The target is a STAS/SEC14 domain-containing protein from Polyangium.

Target sequence: MSGGETRIGKHVVRLEPGDVLVMELRGKILPGEMKALAREADTRLLADGVVFVLCDIAEVTEFNQESRYELRDRPRKLPPHFVAYVGTPAPVRVVLDLIIRATSLITGAKIGHRFFDTRAAARAWFVEIRARSAPRASVTLGSVS

Its site is a mostly helical surface, addressed here by an antibody Fv.

Starting Fv: VH: QVQLQESGPGLVKPSETLSLTCTVSGFSVSDFHWHWVRQAPGKGLEWLGVITYSGNTLYNTPFTSRLTISVDTSKNQFSLKLSSVTAADTAVYYCARFNIFAFDHWGQGTLVTVSS VL: EIVLTQSPDFQSVTPKEKVTITCRASQSIYSDLHWYQQKPDQSPKLLIKHASTLESGIPSRFSGSGSGTDFTLTINSLEAEDAATYYCQQSFSFRWTFGQGTKLEIK

The predicted pose of the binder on its target:
């Protein structure tokens, strides 16, 4: 029952069975909405064994600068996880690179991310990560100097 | 210690392509965001563009049709190409590292003069 | 485009005095404002990041303050080596911009 769907404006966050969180974003992402989305994702990462986040932004039409600021203020000490971004326009990829890098440096969190055209490609990446990490898995997300 | 060093021709003819390379030591080019900034003689600083640690690029609006920033991980370098140059492109060109919020490391700068 | 306007453009100052340089943004940039020092024929050097955080190795006589649109760089006891041009820079937008610069000259 707690694996249900949460709606924030036009956006949906749902926990799939297992360790995947799906975020389906569309239209404009308002600053208050970005804060709520980040809080929901962080709650699931901290409490519900989420390892993989599938973030579909193919229908996002506007990503304002204030929304970026809300992502910078996320709580520290997130567990290691991977984020797949689906349908990301090139300028938004730069924004996400900056946000993820800043979050990793500030919090010490190990966050891997990658851009895909489709959800299927993103899910294949999750499978590859699971296969690479078994057995005695230690997930290495990347190096920070 | 971290060092950034620009290299390339100091003189470029109008309508040709300005090409510079920044050699990075002390860090992997794959670990940070890398920028080009220029300064015309006697003028202020002007941001040109960025290449992120994952290889994504973004260019300042006046330069989107003329500027290419690329990375060569095997040489630990990133590069700038600015096509169709004019005398207005005469400047000192800096490569710089962007850390969390700011440019914390800069190259020494190299003067490029655009002249017939 | 976010325009940063510094004041003054130029200031002649006496050693040991307090110097204040301001930077005004054309819109709120929260605390995403940074200060650089550039001495003649040198590359810029980061002094202050995120409005008020002193960069490692920078003398404590330098400080920064402000948020939103109005920011201040302060040098509390000016030294002769502080003669330089000072730039503010914002990283809030994805088109990074610099202020026009403030040149300090020591009497």
């Amino acid at each position: 029952m707690s694996g249900g769907e949460t709606r924030i404006g036009k956006h949906v966050v749902r926990l799939e069975p297992g360790d995947v969180l799906v975020m389906e974003l569309r239209g404009k992402i308002l600053p208050g909405e970005m804060k709520a989305l980040a809080r929901e994702a962080d709650t699931r990462l901290l409490a519900d064994g989420v390892v993989f986040v599938l973030c579909d932004i193919a229908e996002v039409t506007e990503f304002n600068q204030e929304s970026r600021y809300e992502l910078r203020d996320r709580p520290r000490k997130l567990p290691p996880h991977f984020v797949a971004y689906v349908g990301t326009p090139a300028p938004v990829r730069v924004v996400l690179d900056l946000i993820i890098r800043a979050t990793s440096l500030i919090t010490g969190a190990k966050i891997g991310h990658r851009f895909f055209d489709t959800r299927a490609a993103a899910r294949a990446w999750f499978v590859e990560i699971r296969a690479r990490s078994a057995p005695r898995a230690s997930v290495t997300l990347g190096s920070v100097s | 210690q971290v060092q950034l060093q620009e290299s390339g021709p100091g003189l470029v003819k109008p309508s040709e392509t300005l090409s510079l390379t920044c050699t990075v030591s002390g860090f992997s080019v794959s670990d940070f965001h890398w920028h080009w900034v220029r300064q015309a003689p006697g003028k202020g600083l002007e941001w040109l563009g960025v290449i992120t640690y994952s290889g994504n690029t973004l260019y300042n609006t006046p330069f989107t049709s003329r500027l290419t920033i690329s990375v060569d991980t095997s040489k630990n370098q990133f590069s700038l190409k600015l096509s169709s140059v004019t005398a207005a492109d005469t400047a000192v060109y800096y490569c710089a590292r962007f850390n969390i919020f700011a440019f914390d490391h800069w190259g020494q700068g190299t003067l490029v003069t655009v002249s017939s | 485009e976010i325009v940063l306007t510094q004041s003054p453009d130029f200031q002649s100052v006496t050693p040991k005095e307090k110097v204040t340089i301001t930077c005004r943004a054309s819109q709120s940039i929260y605390s995403d404002l940074h200060w650089y020092q550039q001495k003649p024929d040198q590359s810029p050097k980061l002094l202050i990041k995120h409005a008020s955080t002193l960069e490692s190795g920078i003398p404590s006589r330098f400080s920064g303050s402000g948020s939103g649109t109005d920011f201040t760089l302060t040098i509390n006891s000016l030294e002769a080596e502080d003669a330089a041009t000072y730039y503010c820079q914002q990283s809030f937008s994805f088109r990074w911009t610099f202020g026009q610069g403030t040149k300090l000259e020591i009497k």

Binder residues carry H: or L: for the heavy or light chain, and target residues have no prefix. Numbering is sequential along each chain. At the start, the heavy chain covers R93 to I106 and reaches H113, while the light chain meets Q65 to R72 and the hydrophobic V95 and L98.

Every structure and binding effect described here is computed rather than measured. Each design is made from, and compared with, the best one so far, called the template.

## Design 1

For the H:T52->R/L:F92->W variant, the predicted strength of binding shrinks. In the template, H:T52 rests against V94 and hydrogen-bonds to D97, while L:F92 lies on Q65 and E66. Both replacements are larger, so crowding is plausible, but the variant cannot be placed reliably and neither mutation can be singled out.

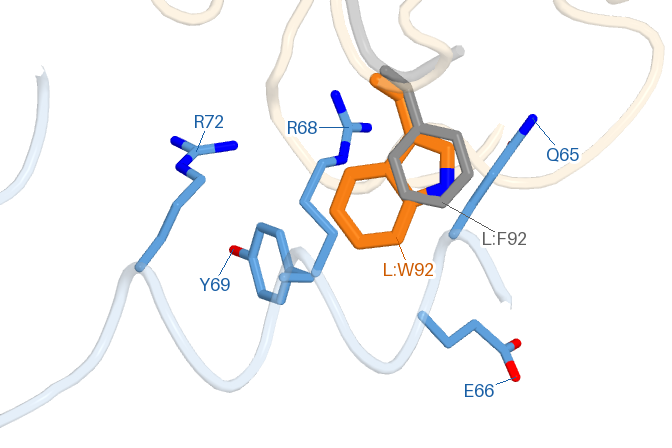
L:F92->W is overlaid on the template's pose near Q65, E66 and R68, with the old side chain gray, the new one orange and target residues blue. The close-ups each come from a single predicted structure, whose polar contacts are dashed; only those that persist from model to model count as bonds in the text.

## Design 2

For H:Y53->L/L:F94->Y, we'd expect binding to be weaker than the template's. H:Y53 lies against D97, R101 and H113, and L:F94 against R68, V95 and L98. Leucine gives up a broad aromatic face, and tyrosine adds a hydroxyl near hydrophobic residues. Either could cost something, though the new contacts are uncertain.

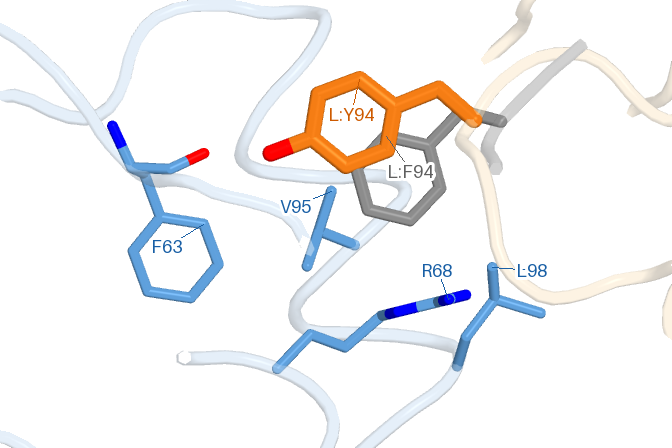
L:F94->Y is overlaid on the template's pose beside F63, R68, V95 and L98.

## Design 3

H:I100->W/L:F92->Q is predicted to be unfavorable for binding. H:I100 makes aliphatic contact with L105 and I106, where a bulky indole may fit poorly. Glutamine meanwhile replaces the ring that covers Q65 and E66. Without a dependable structure, the cause stays open.

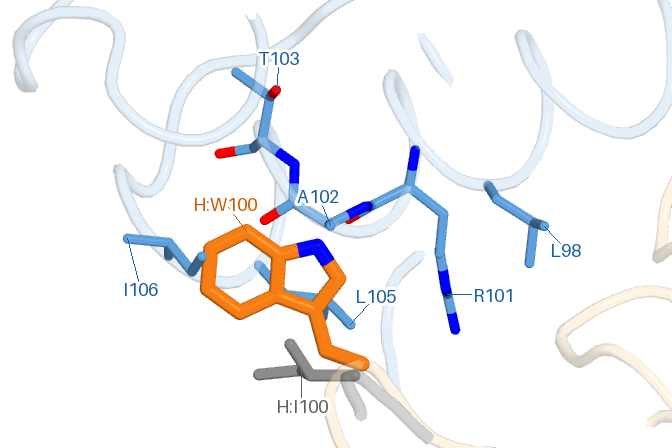
H:I100->W is overlaid on the template's pose near A102, L105 and I106.

## Design 4

Modelled binding of the target deteriorates after H:T52->K. Lysine might seem a natural partner for acidic D97, but threonine already reaches that residue with a short side chain. The variant's pose is unresolved; a reasonable inference is that lysine is too long for the space. The starting Fv remains the template.

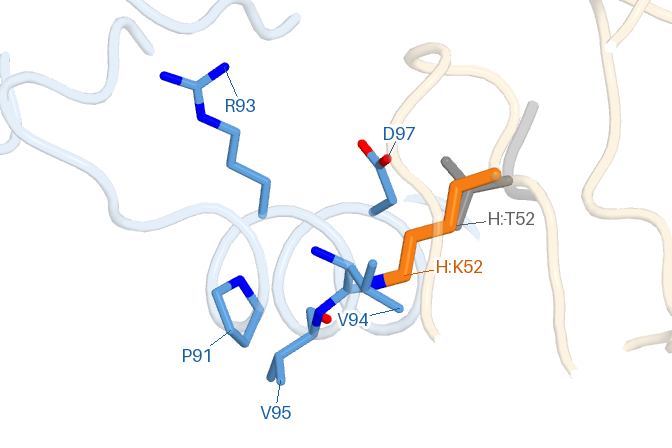
H:T52->K is overlaid on the template's pose near R93, V94 and D97.

## Design 5

The prediction for L:H50->Y/L:F92->S is improved binding to the target. L:Y50 hydrogen-bonds to R72, as the histidine does. L:S92 keeps the backbone hydrogen bond to R68 and trades ring packing on Q65 and E66 for a hydrogen bond to Q65. Nearby, L:S28 gains a backbone hydrogen bond to Q65, L:Y30 exchanges contact with E66 for Q65, and H:F101 leaves R72.

A small polar residue may let the light chain settle around Q65, although the mutations are not tested separately. Both enter the template.

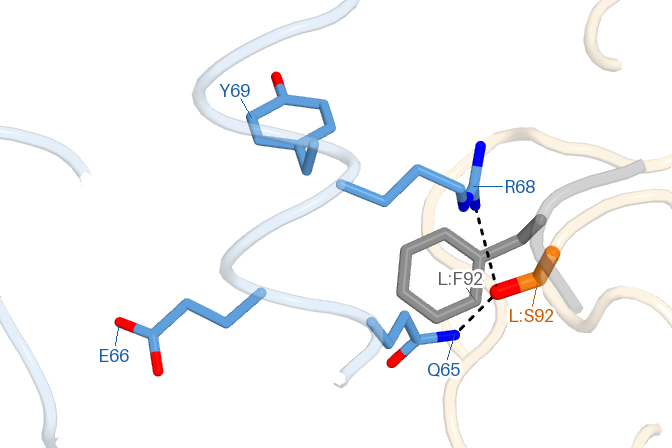
L:F92->S is shown with Q65, E66, R68 and Y69.

## Design 6

H:T52->K/H:S54->V yields a binder predicted to grip the target far less firmly than the template. Both original residues hydrogen-bond to D97, and both hydroxyls are now gone. No trustworthy pose emerges, but stripping close partners from a carboxylate is a likely penalty.

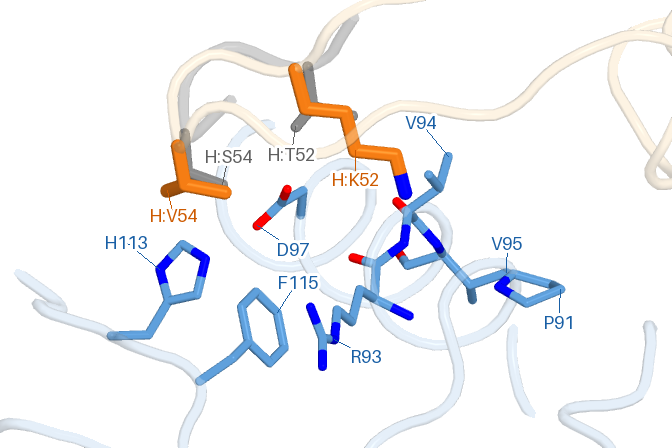
H:T52->K/H:S54->V is overlaid on the template's pose near V94, D97 and H113.

## Design 7

For the H:T52->L variant, computed binding strength shrinks sharply. Leucine cannot reproduce threonine's hydrogen bond to D97 and needs more room beside V94. Its placement is uncertain, but the result suggests that the trouble with replacing H:T52 goes beyond positive charge.

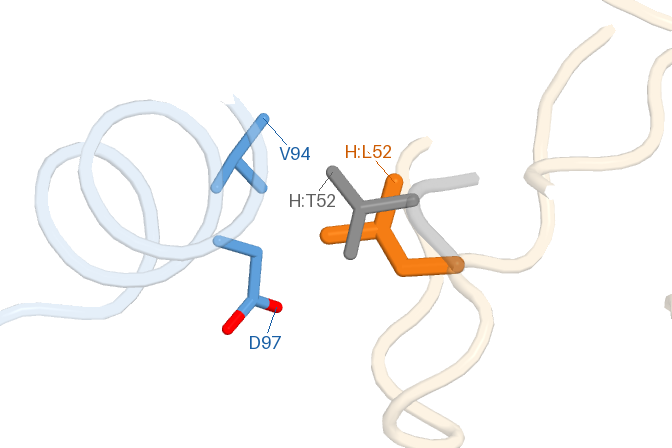
H:T52->L is shown with V94 and D97.

## Design 8

For H:N99->E, we'd expect binding to be stronger than the template's. The asparagine, in CDR-H3, only grazes L105. Glutamate packs against L105 and forms a salt bridge with R101, so its extra reach and negative charge probably explain the gain.

Elsewhere, H:F32 meets R101 and H:F101 meets L98 and I99, while L:Y50 loses its bond to R72 and L:F94 its contact with R68. The mutation is carried forward.

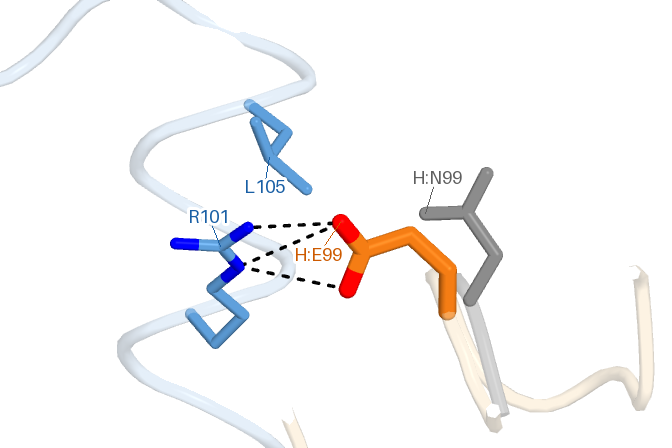
H:N99->E is shown with R101 and L105.

## Design 9

H:S54->N/H:N56->Y is computed to be unfavorable for binding. H:N54 preserves the hydrogen bond to D97 and adds one to H113. H:Y56 still lies on R93 and now also on D97 and F115, but lacks the asparagine's hydrogen bond to D97. The added packing may not repay that loss.

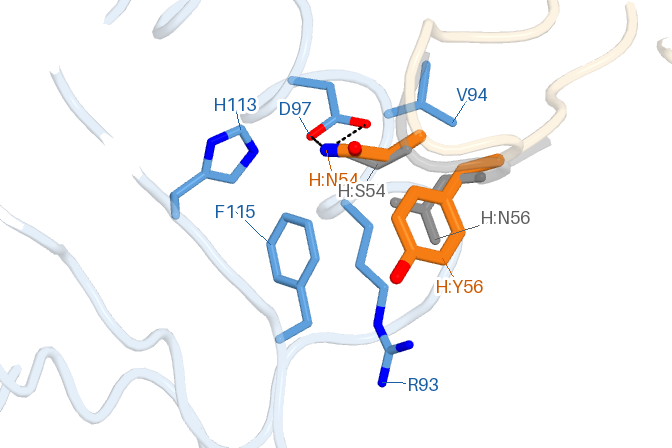
H:S54->N/H:N56->Y is shown with R93, D97, H113 and F115.

## Design 10

Predicted binding remains comparable after H:L58->Y. Leucine and tyrosine both rest on P91 and V94, so this hydrophobic contact seems to accept either shape, with no new partner for the hydroxyl. The template keeps leucine.

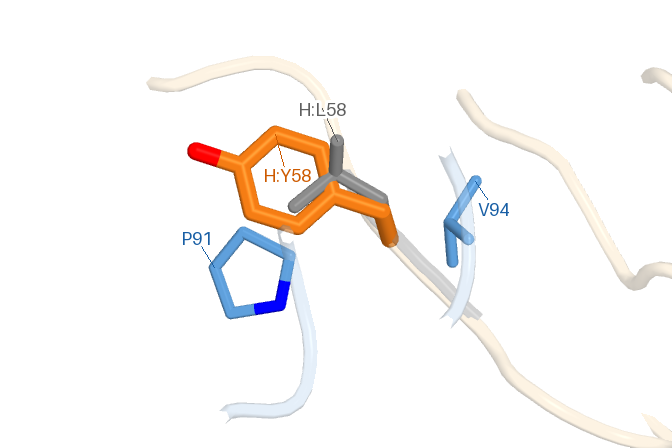
H:L58->Y is shown with P91 and V94.

## Design 11

The prediction for H:Y53->D/H:F101->G is impaired binding. Aspartate removes the ring lying against R101 and H113 and puts a negative charge close to D97. Glycine gives up the phenylalanine's contacts with R68, L98, I99 and A102. Repulsion and lost packing are both candidates, and this design alone cannot separate them.

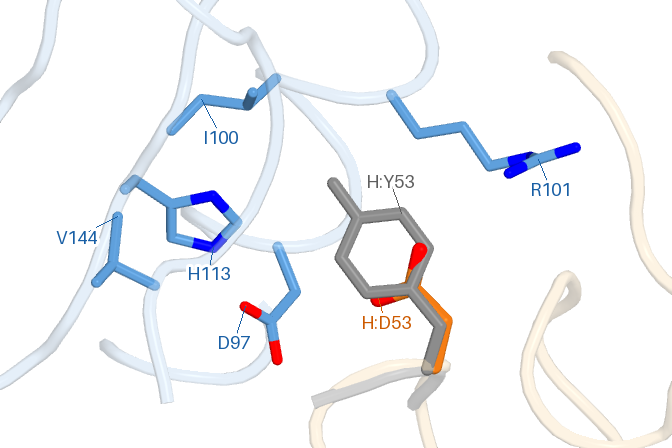
H:Y53->D is shown with D97, R101 and H113.

## Design 12

H:S54->N/L:S92->Y yields a binder expected to grip about as firmly as the template. H:N54 again bonds to D97 and H113. L:Y92 exchanges serine's bonds to Q65 and R68 for packing and a hydrogen bond at E66, and L:F94 picks up Q65.

Neither mutation is kept. The tie hints that H:N56->Y is the liability in design 9, though opposing effects could cancel here.

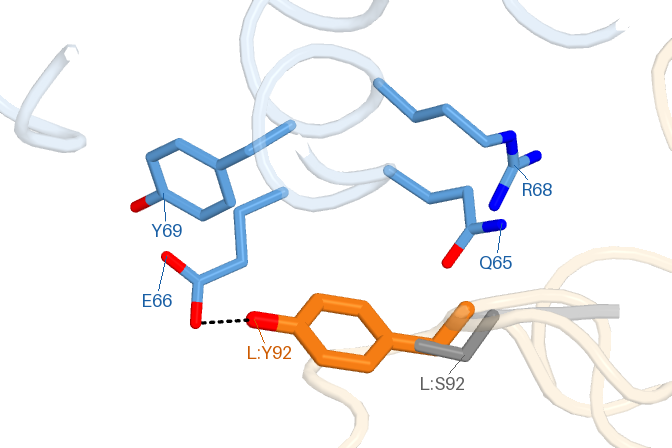
L:S92->Y is shown with Q65, E66, R68 and Y69.

## Design 13

For the H:T52->V variant, predicted binding strength falls steeply. Valine is nearly threonine's shape, with a methyl in place of the hydroxyl. It touches D97 and L98 but loses the hydrogen bond to D97 and the contact with V94, and H:E99 comes away from L105. Since size hardly changes, the hydroxyl is probably what matters, consistent with the arginine, lysine and leucine results.

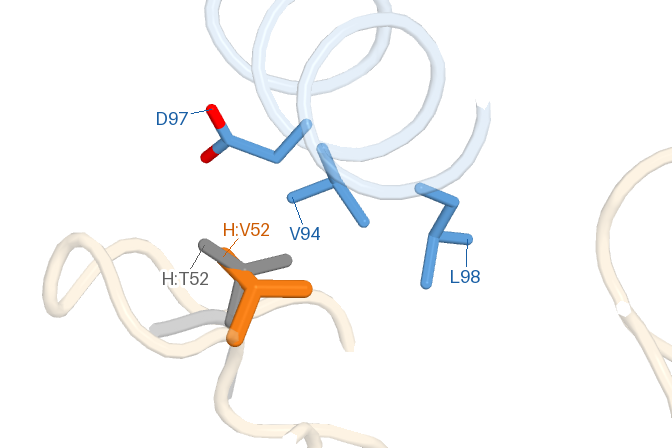
H:T52->V is shown with V94, D97 and L98.

## Design 14

For L:S92->I/L:W96->R, we'd expect binding to be much weaker than the template's. Isoleucine lacks the hydroxyl that serine offers near Q65, and arginine puts a charge where tryptophan covers hydrophobic L98. Both look like chemical mismatches, but there is no reliable pose to confirm either.

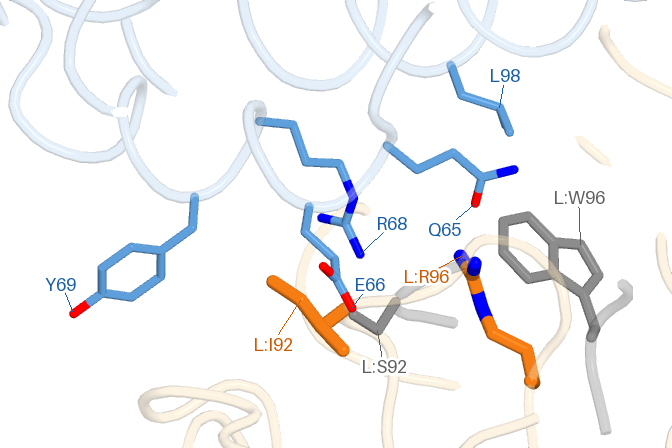
L:S92->I/L:W96->R is shown with Q65, R68 and L98.

## Design 15

Modelled binding improves after H:F101->G/L:Y50->H. Glycine gives up packing against R68, L98, I99 and A102. L:Y50 only brushes R72, and the restored histidine has no lasting target contact. R68 loses its salt bridge with L:D32 and its backbone hydrogen bond with L:S91, and bonds to L:S93 instead.

These contacts do not readily explain the gain. Both mutations are kept, and the presence of glycine here suggests that H:Y53->D is the main problem in design 11.

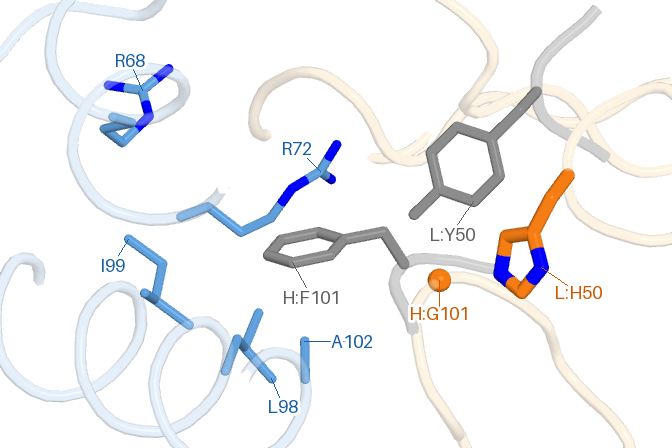
H:F101->G/L:Y50->H is shown with R68, R72, L98, I99 and A102.

## The resulting binder

Design 15 is the best overall, with a confidently modelled interface and predicted binding far better than the start's. Its net mutations are H:N99->E/H:F101->G/L:F92->S.

Final Fv: VH: QVQLQESGPGLVKPSETLSLTCTVSGFSVSDFHWHWVRQAPGKGLEWLGVITYSGNTLYNTPFTSRLTISVDTSKNQFSLKLSSVTAADTAVYYCARFEIGAFDHWGQGTLVTVSS VL: EIVLTQSPDFQSVTPKEKVTITCRASQSIYSDLHWYQQKPDQSPKLLIKHASTLESGIPSRFSGSGSGTDFTLTINSLEAEDAATYYCQQSSSFRWTFGQGTKLEIK

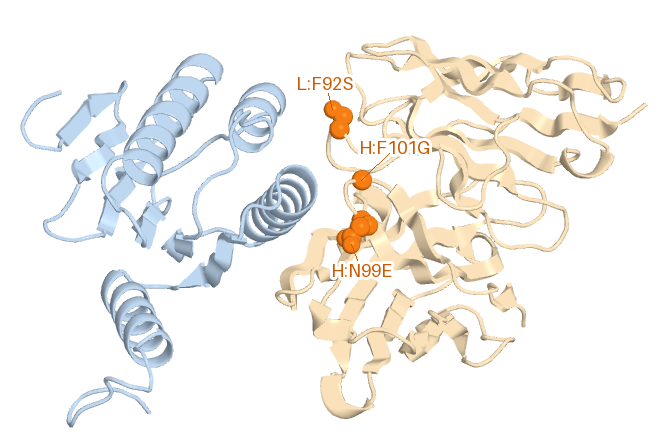
The final complex shows the target in pale blue and the binder in pale orange, with side chains that differ from the start as orange spheres.

## What the target wants

The predictions favor compact hydrogen-bond donors around D97: threonine at H:52 above all, supported by H:S54 and H:N56. At R101 they favor glutamate at H:99, alongside the rings of H:F32, H:H33 and H:Y53.

Hydrophobic cover comes from L:F94, L:W96 and H:F98 around L98, and from H:I100 at A102, L105 and I106, though none is mutated alone. H:58 accepts leucine or tyrosine, and H:101 can do without a side chain, at least alongside L:H50. On the polar side, the best design bonds L:S92 to Q65 and Y69 and pairs L:D32 with R72; tyrosine also appears tolerable at L:92.

The predictions argue most clearly against replacing H:T52 with a long or nonpolar residue. Paired mutations also caution against negative charge beside D97, a charged residue facing L98, and bulky aromatics at H:56 or H:100.